The target is a KilA-N DNA-binding domain-containing protein from unclassified Candidatus Omnitrophota.

Target sequence: MKNRIPQERGKPRTYVIRGQEVMLDRDLAKFYGVSLGVFNTRINRHIDRFPADFMFQLTEEELEYLKRWEPALNKLKFNEKPCVFAEAGLLMLSSILKSKKAVQVSIGIIRVLFKTHK

Starting nanobody, numbered sequentially along the chain: EVQLVESGGGQVETGGSLRLSCQASGSISSLRSMAWFRQRPGKEREFVATIYSSSGSTTYGSSVKGRFTISRDNAKSTVYLQMNSLKPEDTAVYYCYAERPYSNSWGQGTQVTVSS

The predicted pose of the binder on its target:
Amino acid sequence: MKNRIPQERGKPRTYVIRGQEVMLDRDLAKFYGVSLGVFNTRINRHIDRFPADFMFQLTEEELEYLKRWEPALNKLKFNEKPCVFAEAGLLMLSSILKSKKAVQVSIGIIRVLFKTHK
Amino acid sequence: EVQLVESGGGQVETGGSLRLSCQASGSISSLRSMAWFRQRPGKEREFVATIYSSSGSTTYGSSVKGRFTISRDNAKSTVYLQMNSLKPEDTAVYYCYAERPYSNSWGQGTQVTVSS
């Protein structure tokens, strides 16, 4: 039996924001099996690896657009805006998430992205 | 806090061109990105174009791709939007936007009106 990562159709949902395919920080945190707080702490520690074309914070208008696709975002606190990760940011994530589980998740995400671009 | 001042708006006929400028207080090379958004009458503010500080690469909204070009002059702390082949649906207030790691800034906007 072949080991698979992600399982079945386990990749986080992709959106188009600012002309780029992106994934939400909280969906990625869930996919990696860590809390959003832990996820963001790791990103912030390595913020120099995430220029704006890798990862950016949504505007208020962009957040309202995404709420049509992700109703759970309606529970966000005032002024709390998610960050989103473009393809290069997803690849950079693999460099800062180093557990065996995280590596397998990263491999799965990269394979899905590569397949989409072929 | 980055202060952003837009200029270059005005009235132009369909098919015409305009060039918008956005001057930032301080160095734009230290920002993560600069962008243009617009608000059409009765609509929410929407993305137009962005330029990324680290790579110099650009992205565009689908409705303006091929007609608009974003560029920058770091020495003048200025970002430009060259708007060609203008259409009445491009009528909007155009806002400059600047991003730092944990904060962002908006200009006050400049009106562009494209007449039939």

Every structure and binding effect described here is computed, and none is measured.

Problem: The binder's Tyr52, in CDR2, hydrogen-bonds to target Gln20 and rests against Ala52 and Asp53. Its Tyr97, in CDR3, lies against target Thr59. Is Tyr52Phe with Tyr97Asp a neutral change as far as predicted binding goes?

Solution: No, it is very detrimental. The mutant has no reliable placement on the target, and the starting design remains the parent sequence. Removing the hydroxyl at 52 or trading a ring for a charge at 97 could each be responsible.

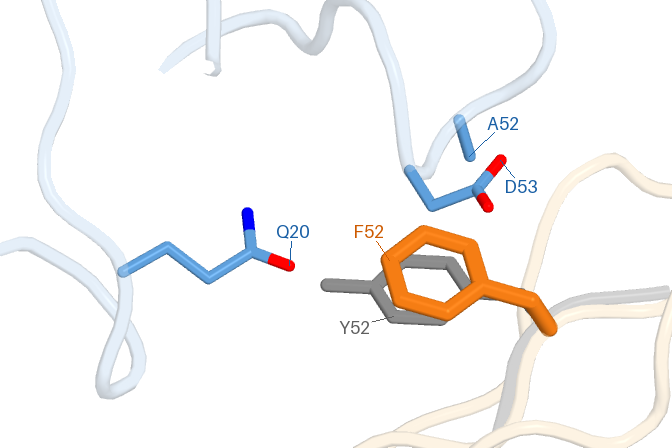
Tyr52Phe overlaid on the parent's pose near target Gln20, Ala52 and Asp53, with the old side chain gray, the new one orange and target residues blue. Here and below, any dashes link polar atoms that lie close in one sampled model; the text counts only contacts that most of the models share.

Problem: Glu99, in the binder's CDR3, forms a salt bridge with target Arg18 and a hydrogen bond to the backbone of target Gln57. Is Glu99Val likely to strengthen binding?

Solution: No, it is predicted to weaken it greatly, and no dependable complex emerges. Valine's short hydrocarbon side chain can make neither polar interaction, which probably explains the loss.

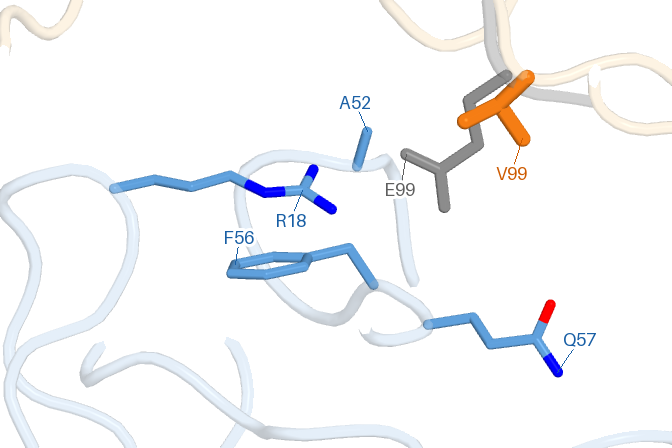
Glu99Val overlaid on the parent's pose, with target Arg18, Phe56 and Gln57.

Problem: Tyr97Ala trims the binder's ring that meets target Thr59 down to a methyl group. What does it do to predicted affinity?

Solution: It lowers it sharply, leaving the binder's position uncertain. With nothing else changed, the tyrosine itself appears important, either for covering target Thr59 or for supporting the base of CDR3.

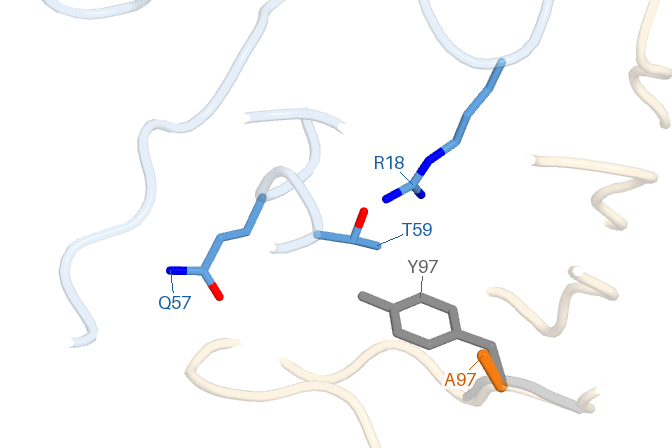
Tyr97Ala overlaid on the parent's pose, with target Arg18, Gln57 and Thr59.

Problem: The binder's Pro101, in CDR3, has no lasting contact with the target. Is Pro101Phe neutral for predicted binding?

Solution: No, it is beneficial, and this mutant becomes the parent sequence. Phe101 settles against target Ile47 and Met55, while binder Glu99 gains contact with target Phe56. The ring probably covers a hydrophobic patch that proline left unused.

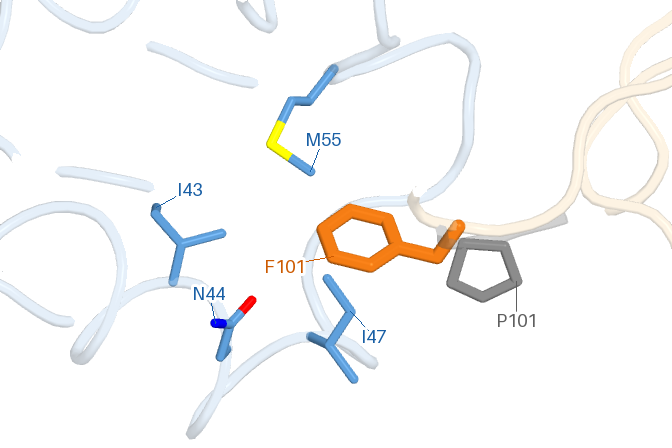
Pro101Phe with target Ile43, Asn44, Ile47 and Met55.

Problem: The binder's own Thr59, in CDR2, hydrogen-bonds to the backbone of target Arg18, and its Asn104, in CDR3, grazes target Gln57 and Lys81. Is Thr59Ile with Asn104Glu likely to strengthen binding?

Solution: No, predicted binding is far weaker, with no settled arrangement of the two proteins. Isoleucine lacks threonine's hydroxyl, and glutamate brings a charge close to the target. This mutant cannot separate the two effects.

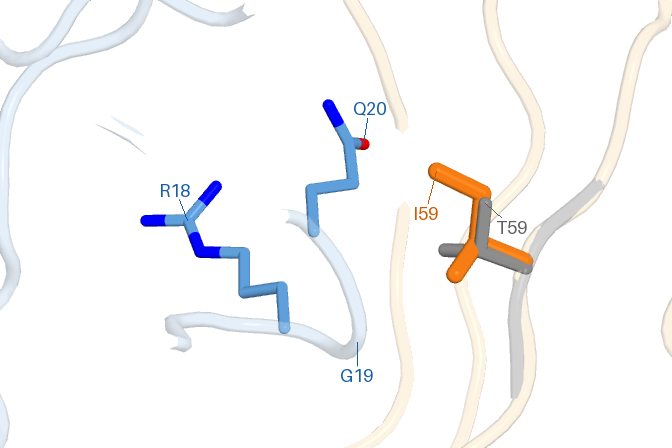
Thr59Ile overlaid on the parent's pose, with target Arg18, Gly19 and Gln20.

Problem: Glu99Lys reverses the charge of the binder residue that pairs with target Arg18, touches Phe56 and bonds to the Gln57 backbone. What does it do to predicted affinity?

Solution: It lowers it greatly, and the binder cannot be placed with confidence. Lysine would probably repel target Arg18, and its side chain cannot accept a hydrogen bond as glutamate's does.

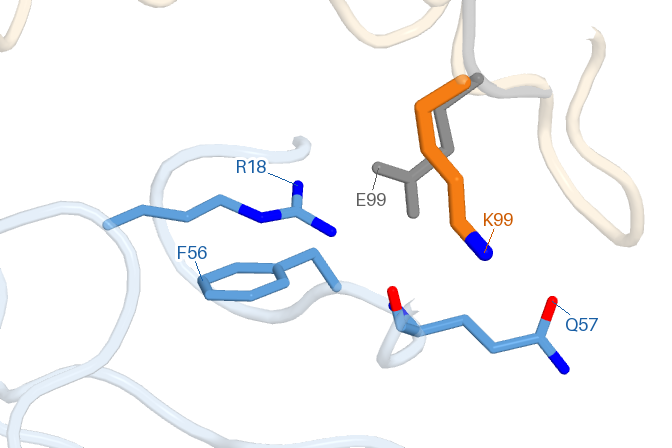
Glu99Lys overlaid on the parent's pose, with target Arg18, Phe56 and Gln57.

Problem: The binder's Ser33, in CDR1, brushes target Ala52, while its Tyr97 leans on target Thr59. Is Ser33Gly with Tyr97Ile a neutral change in the predictions?

Solution: No, it is strongly detrimental and yields no trustworthy complex. Isoleucine may be a poor stand-in for a flat ring despite being hydrophobic, though glycine could also loosen CDR1.

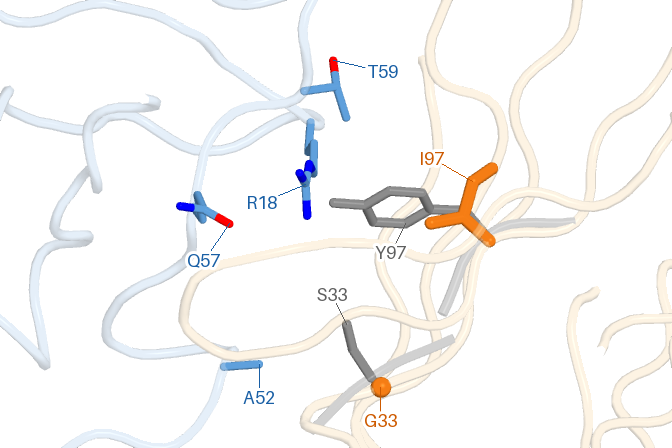
Tyr97Ile and Ser33Gly overlaid on the parent's pose, with target Arg18, Ala52, Gln57 and Thr59.

Problem: Tyr97Lys puts a long, positively charged side chain where the binder's ring meets target Thr59. Is it likely to strengthen binding?

Solution: No, binding is expected to be much weaker, and the pose is unresolved. As with alanine, the likely cause is loss of the broad aromatic surface, which length alone does not seem to replace.

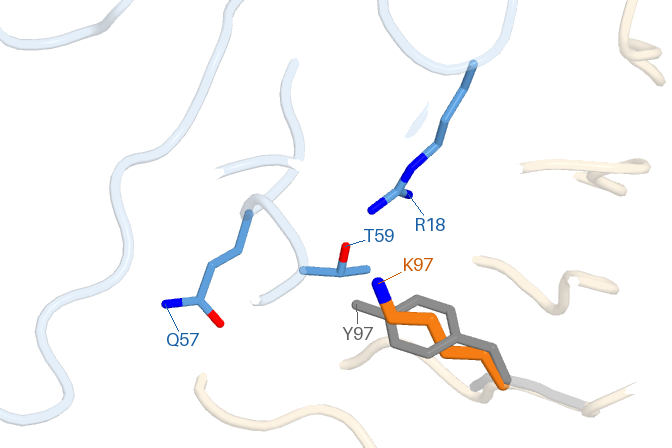
Tyr97Lys overlaid on the parent's pose, with target Arg18, Gln57 and Thr59.

Problem: The binder's Asn104 makes only glancing contact with target Gln57 and Lys81. What does Asn104Leu do to predicted affinity?

Solution: It raises it, and Leu104 joins Phe101 in the parent sequence. Leucine fits against target Gln57 and Phe78, although binder Thr59 loses its hydrogen bond to the target's Arg18 backbone. Burying a nonpolar side chain beside the phenyl ring probably outweighs that loss.

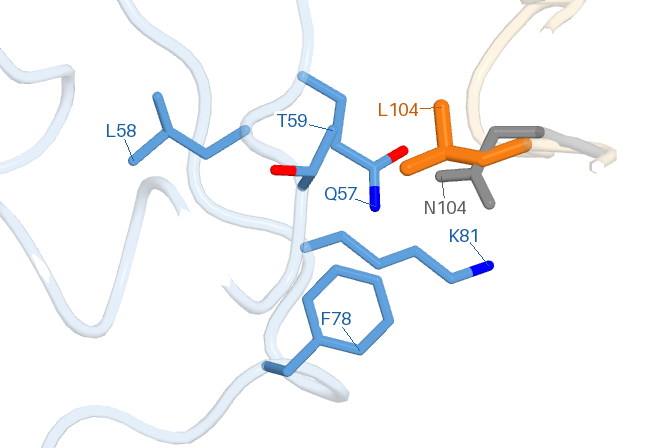
Asn104Leu with target Gln57, Phe78 and Lys81.

Problem: In CDR2, binder Tyr52 bonds to target Gln20 and touches Ala52 and Asp53, while binder Ser57 has no persistent partner. Is Tyr52Thr with Ser57Tyr neutral as far as predicted binding goes?

Solution: Yes, roughly neutral, so neither substitution is kept. Thr52 still touches target Ala52 and Asp53 but loses the hydrogen bond, and Tyr57 reaches target Asp53. The effects may offset each other, or both may be small.

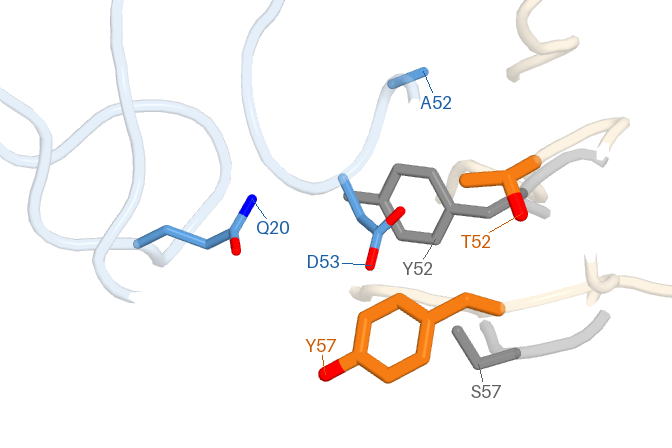
Tyr52Thr and Ser57Tyr with target Gln20, Ala52 and Asp53.

Problem: In the current parent sequence, Glu99 touches target Phe56 and bonds to the Gln57 backbone, and Leu104 sits against target Gln57 and Phe78. Is Glu99Ser with Leu104Asp likely to strengthen binding?

Solution: No, it is predicted to weaken it severely. Neither new residue holds a contact, and binder Tyr102 loses its backbone hydrogen bond to target Lys81. Hydrogen bonds appear elsewhere, from binder Arg32 and Thr59 to the backbones of target Pro51 and Arg18, and from binder Ser55 to target Asp53. They apparently cannot make up for the loosened CDR3.

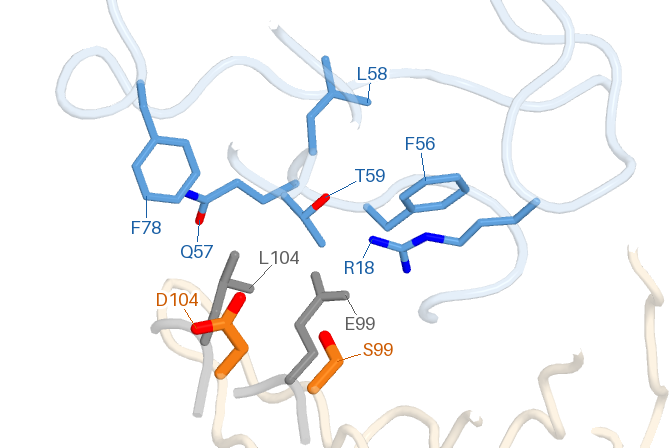
Leu104Asp and Glu99Ser with target Arg18, Phe56, Gln57 and Phe78.

Problem: Glu99Gln puts an amide at the binder's contact with target Phe56 and Gln57, and Leu104Asp puts an acid at its contact with Gln57 and Phe78. What does the pair do to predicted affinity?

Solution: It lowers it steeply, with no convincing pose. Glutamine keeps glutamate's size and can still hydrogen-bond, so the cause may be the charge removed at 99, the aspartate at 104, or both.

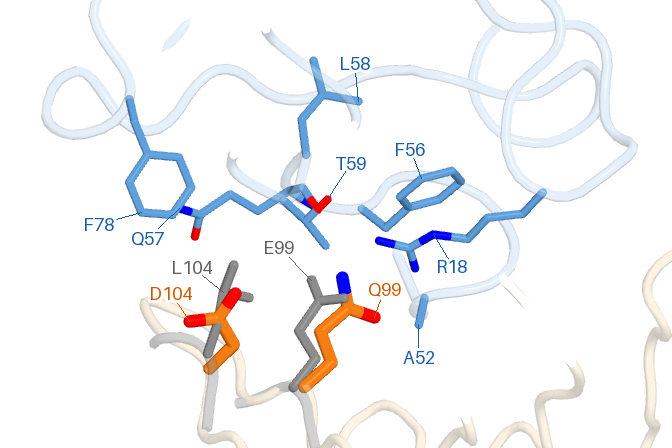
Glu99Gln and Leu104Asp overlaid on the parent's pose, with target Arg18, Phe56, Gln57 and Phe78.

Problem: Leu104Asp alone changes the binder's contact with target Gln57 and Phe78 while keeping Glu99. Is it neutral for predicted binding?

Solution: No, it is highly detrimental, and the complex becomes uncertain. Aspartate probably gives up nonpolar packing and is costly to strip of water beside target Phe78. Since it does so much harm alone, the two preceding mutants say little about serine or glutamine at 99.

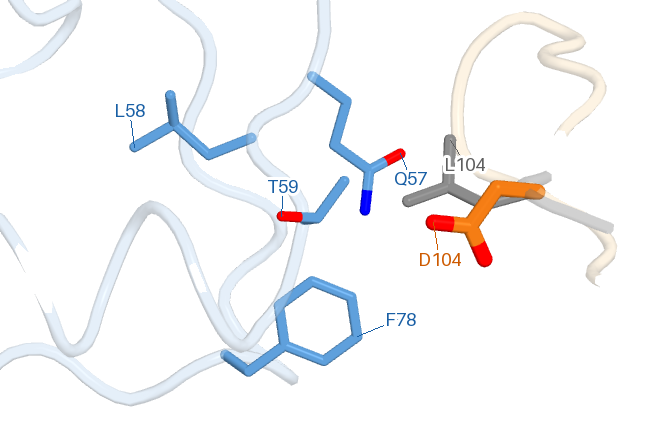
Leu104Asp with target Gln57, Leu58, Thr59 and Phe78.

Problem: The binder's Ser57 has no stable contact with the target. Is Ser57Tyr by itself likely to strengthen binding?

Solution: No, it is predicted to weaken it. Tyr57 finds no lasting partner here, and a salt bridge between the binder's framework Glu44 and target Arg68 disappears. Local contacts do not explain the decline. Because the same substitution is about neutral alongside Tyr52Thr, threonine may be the helpful member of that pair.

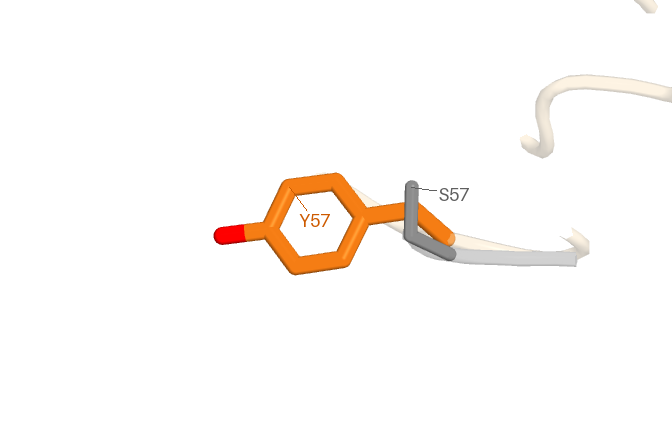
Ser57Tyr, with no target residue near enough to be drawn.

Problem: The binder's Phe101 rests on Ile47, in a target helix. What does Phe101Met do to predicted affinity?

Solution: It lowers it a great deal, leaving no well-defined placement. Methionine is hydrophobic too, so this patch seems to favor the flat, rigid shape of a ring over a flexible chain.

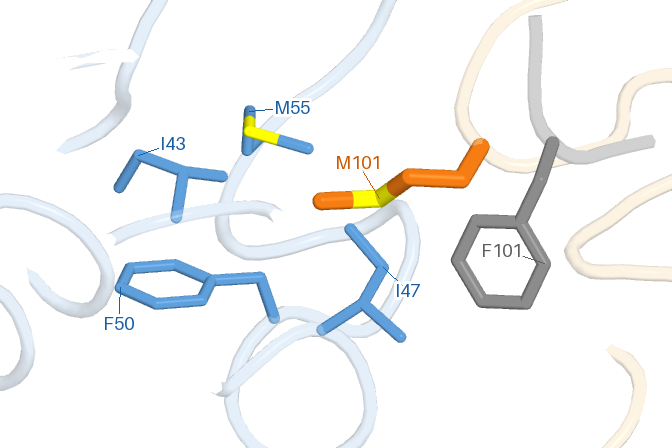
Phe101Met overlaid on the parent's pose, with target Ile43, Ile47, Phe50 and Met55.

Problem: Leu104Glu places an acid longer than aspartate where the binder meets target Gln57 and Phe78. Is it a neutral change in the predictions?

Solution: No, it is very detrimental, and no reliable complex is found. Both acids fare badly, which suggests that this spot prefers a nonpolar side chain even with target Lys81 nearby.

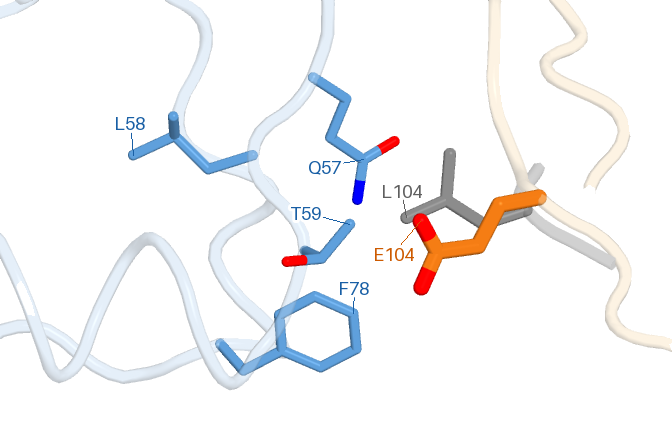
Leu104Glu overlaid on the parent's pose, with target Gln57, Leu58, Thr59 and Phe78.

Problem: Binder Tyr52 bonds to target Gln20 and lies against Ala52 and Asp53, whereas binder Arg100, in CDR3, makes no consistent contact. Is Tyr52Thr with Arg100Gly likely to strengthen binding?

Solution: Yes, binding is predicted to improve, and both substitutions enter the parent sequence. Thr52 stays against target Ala52 and Asp53 without the Gln20 bond, Gly100 has no steady partner, and binder Tyr102 loses its hydrogen bond and packing with target Asn44. These contacts do not account for the gain. Smaller residues may let the loops settle more comfortably.

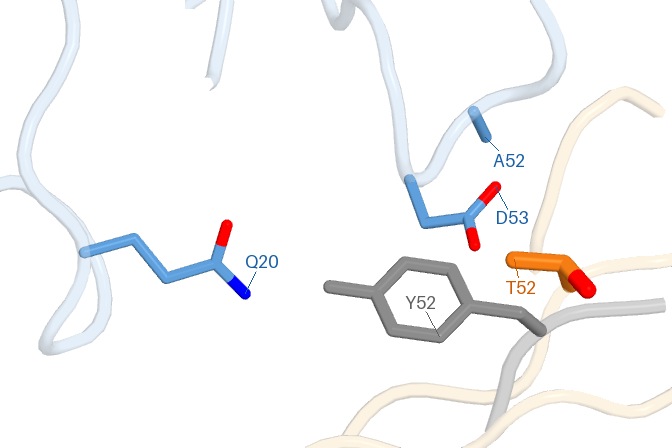
Tyr52Thr with target Gln20, Ala52 and Asp53.

Problem: Thr52Tyr returns the original ring to the binder's contact with target Ala52 and Asp53, leaving Gly100 in place. What does it do to predicted affinity?

Solution: It lowers it drastically, and the pose becomes doubtful. Threonine therefore matters when Gly100 is present, perhaps because the bulkier ring no longer fits. What glycine itself contributes remains unclear.

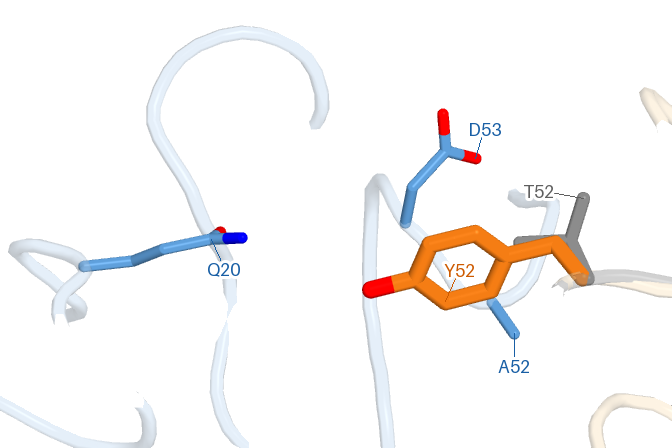
Thr52Tyr overlaid on the parent's pose, with target Gln20, Ala52 and Asp53.

Problem: Phe101Asp exchanges the binder's ring on target Ile47 for a short acid. Is it neutral as far as predicted binding goes?

Solution: No, it is severely detrimental, with no credible placement on the target. A carboxylate is probably a poor partner for isoleucine, and like methionine it lacks the aromatic face.

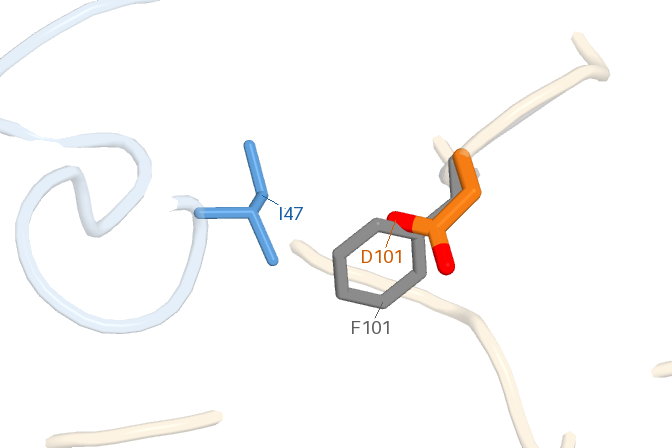
Phe101Asp overlaid on the parent's pose, with target Ile47.

The best design overall carries Tyr52Thr, Arg100Gly, Pro101Phe and Asn104Leu. It is predicted to bind far better than the starting nanobody, and its interface is modelled with confidence.

Final sequence: EVQLVESGGGQVETGGSLRLSCQASGSISSLRSMAWFRQRPGKEREFVATITSSSGSTTYGSSVKGRFTISRDNAKSTVYLQMNSLKPEDTAVYYCYAEGFYSLSWGQGTQVTVSS

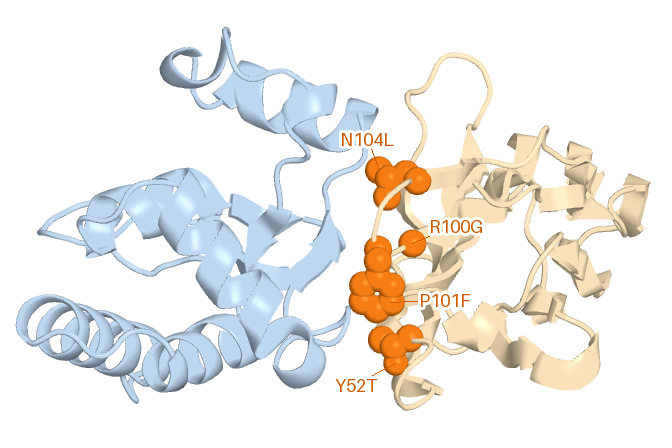
The whole final complex, with the target pale blue, the binder pale orange and the side chains that differ from the start as orange spheres.

The predictions favor a binder whose CDR3 covers the target's nonpolar patches while holding on to the strand around Phe56 and Gln57. That means an aromatic ring at binder position 101 against target Ile47, leucine at 104 against target Gln57 and Phe78, and tyrosine at 97 against target Thr59. Glutamate is preferred at 99, where it touches target Phe56 and hydrogen-bonds to the Gln57 backbone. In CDR2, a compact threonine at 52 suits target Ala52 and Asp53, at least alongside binder Gly100.

Other modelled contacts surround these, though no substitution tests them. Binder Arg32 hydrogen-bonds to the backbones of target Phe50 and Met55. In the framework, Phe37 and Trp106 meet target Thr59, Phe47 lies against target Arg18, and Glu44 and Arg45 form salt bridges with target Arg68 and Glu61, respectively.

The predictions disfavor removing the binder's rings at 97 or 101, even for a hydrophobic methionine at 101. They also argue against an acid at 104, valine or lysine at 99, and tyrosine at 52 together with either Tyr57 or Gly100. On this surface, well-fitted CDR3 side chains appear to be worth more than extra hydrogen bonds elsewhere.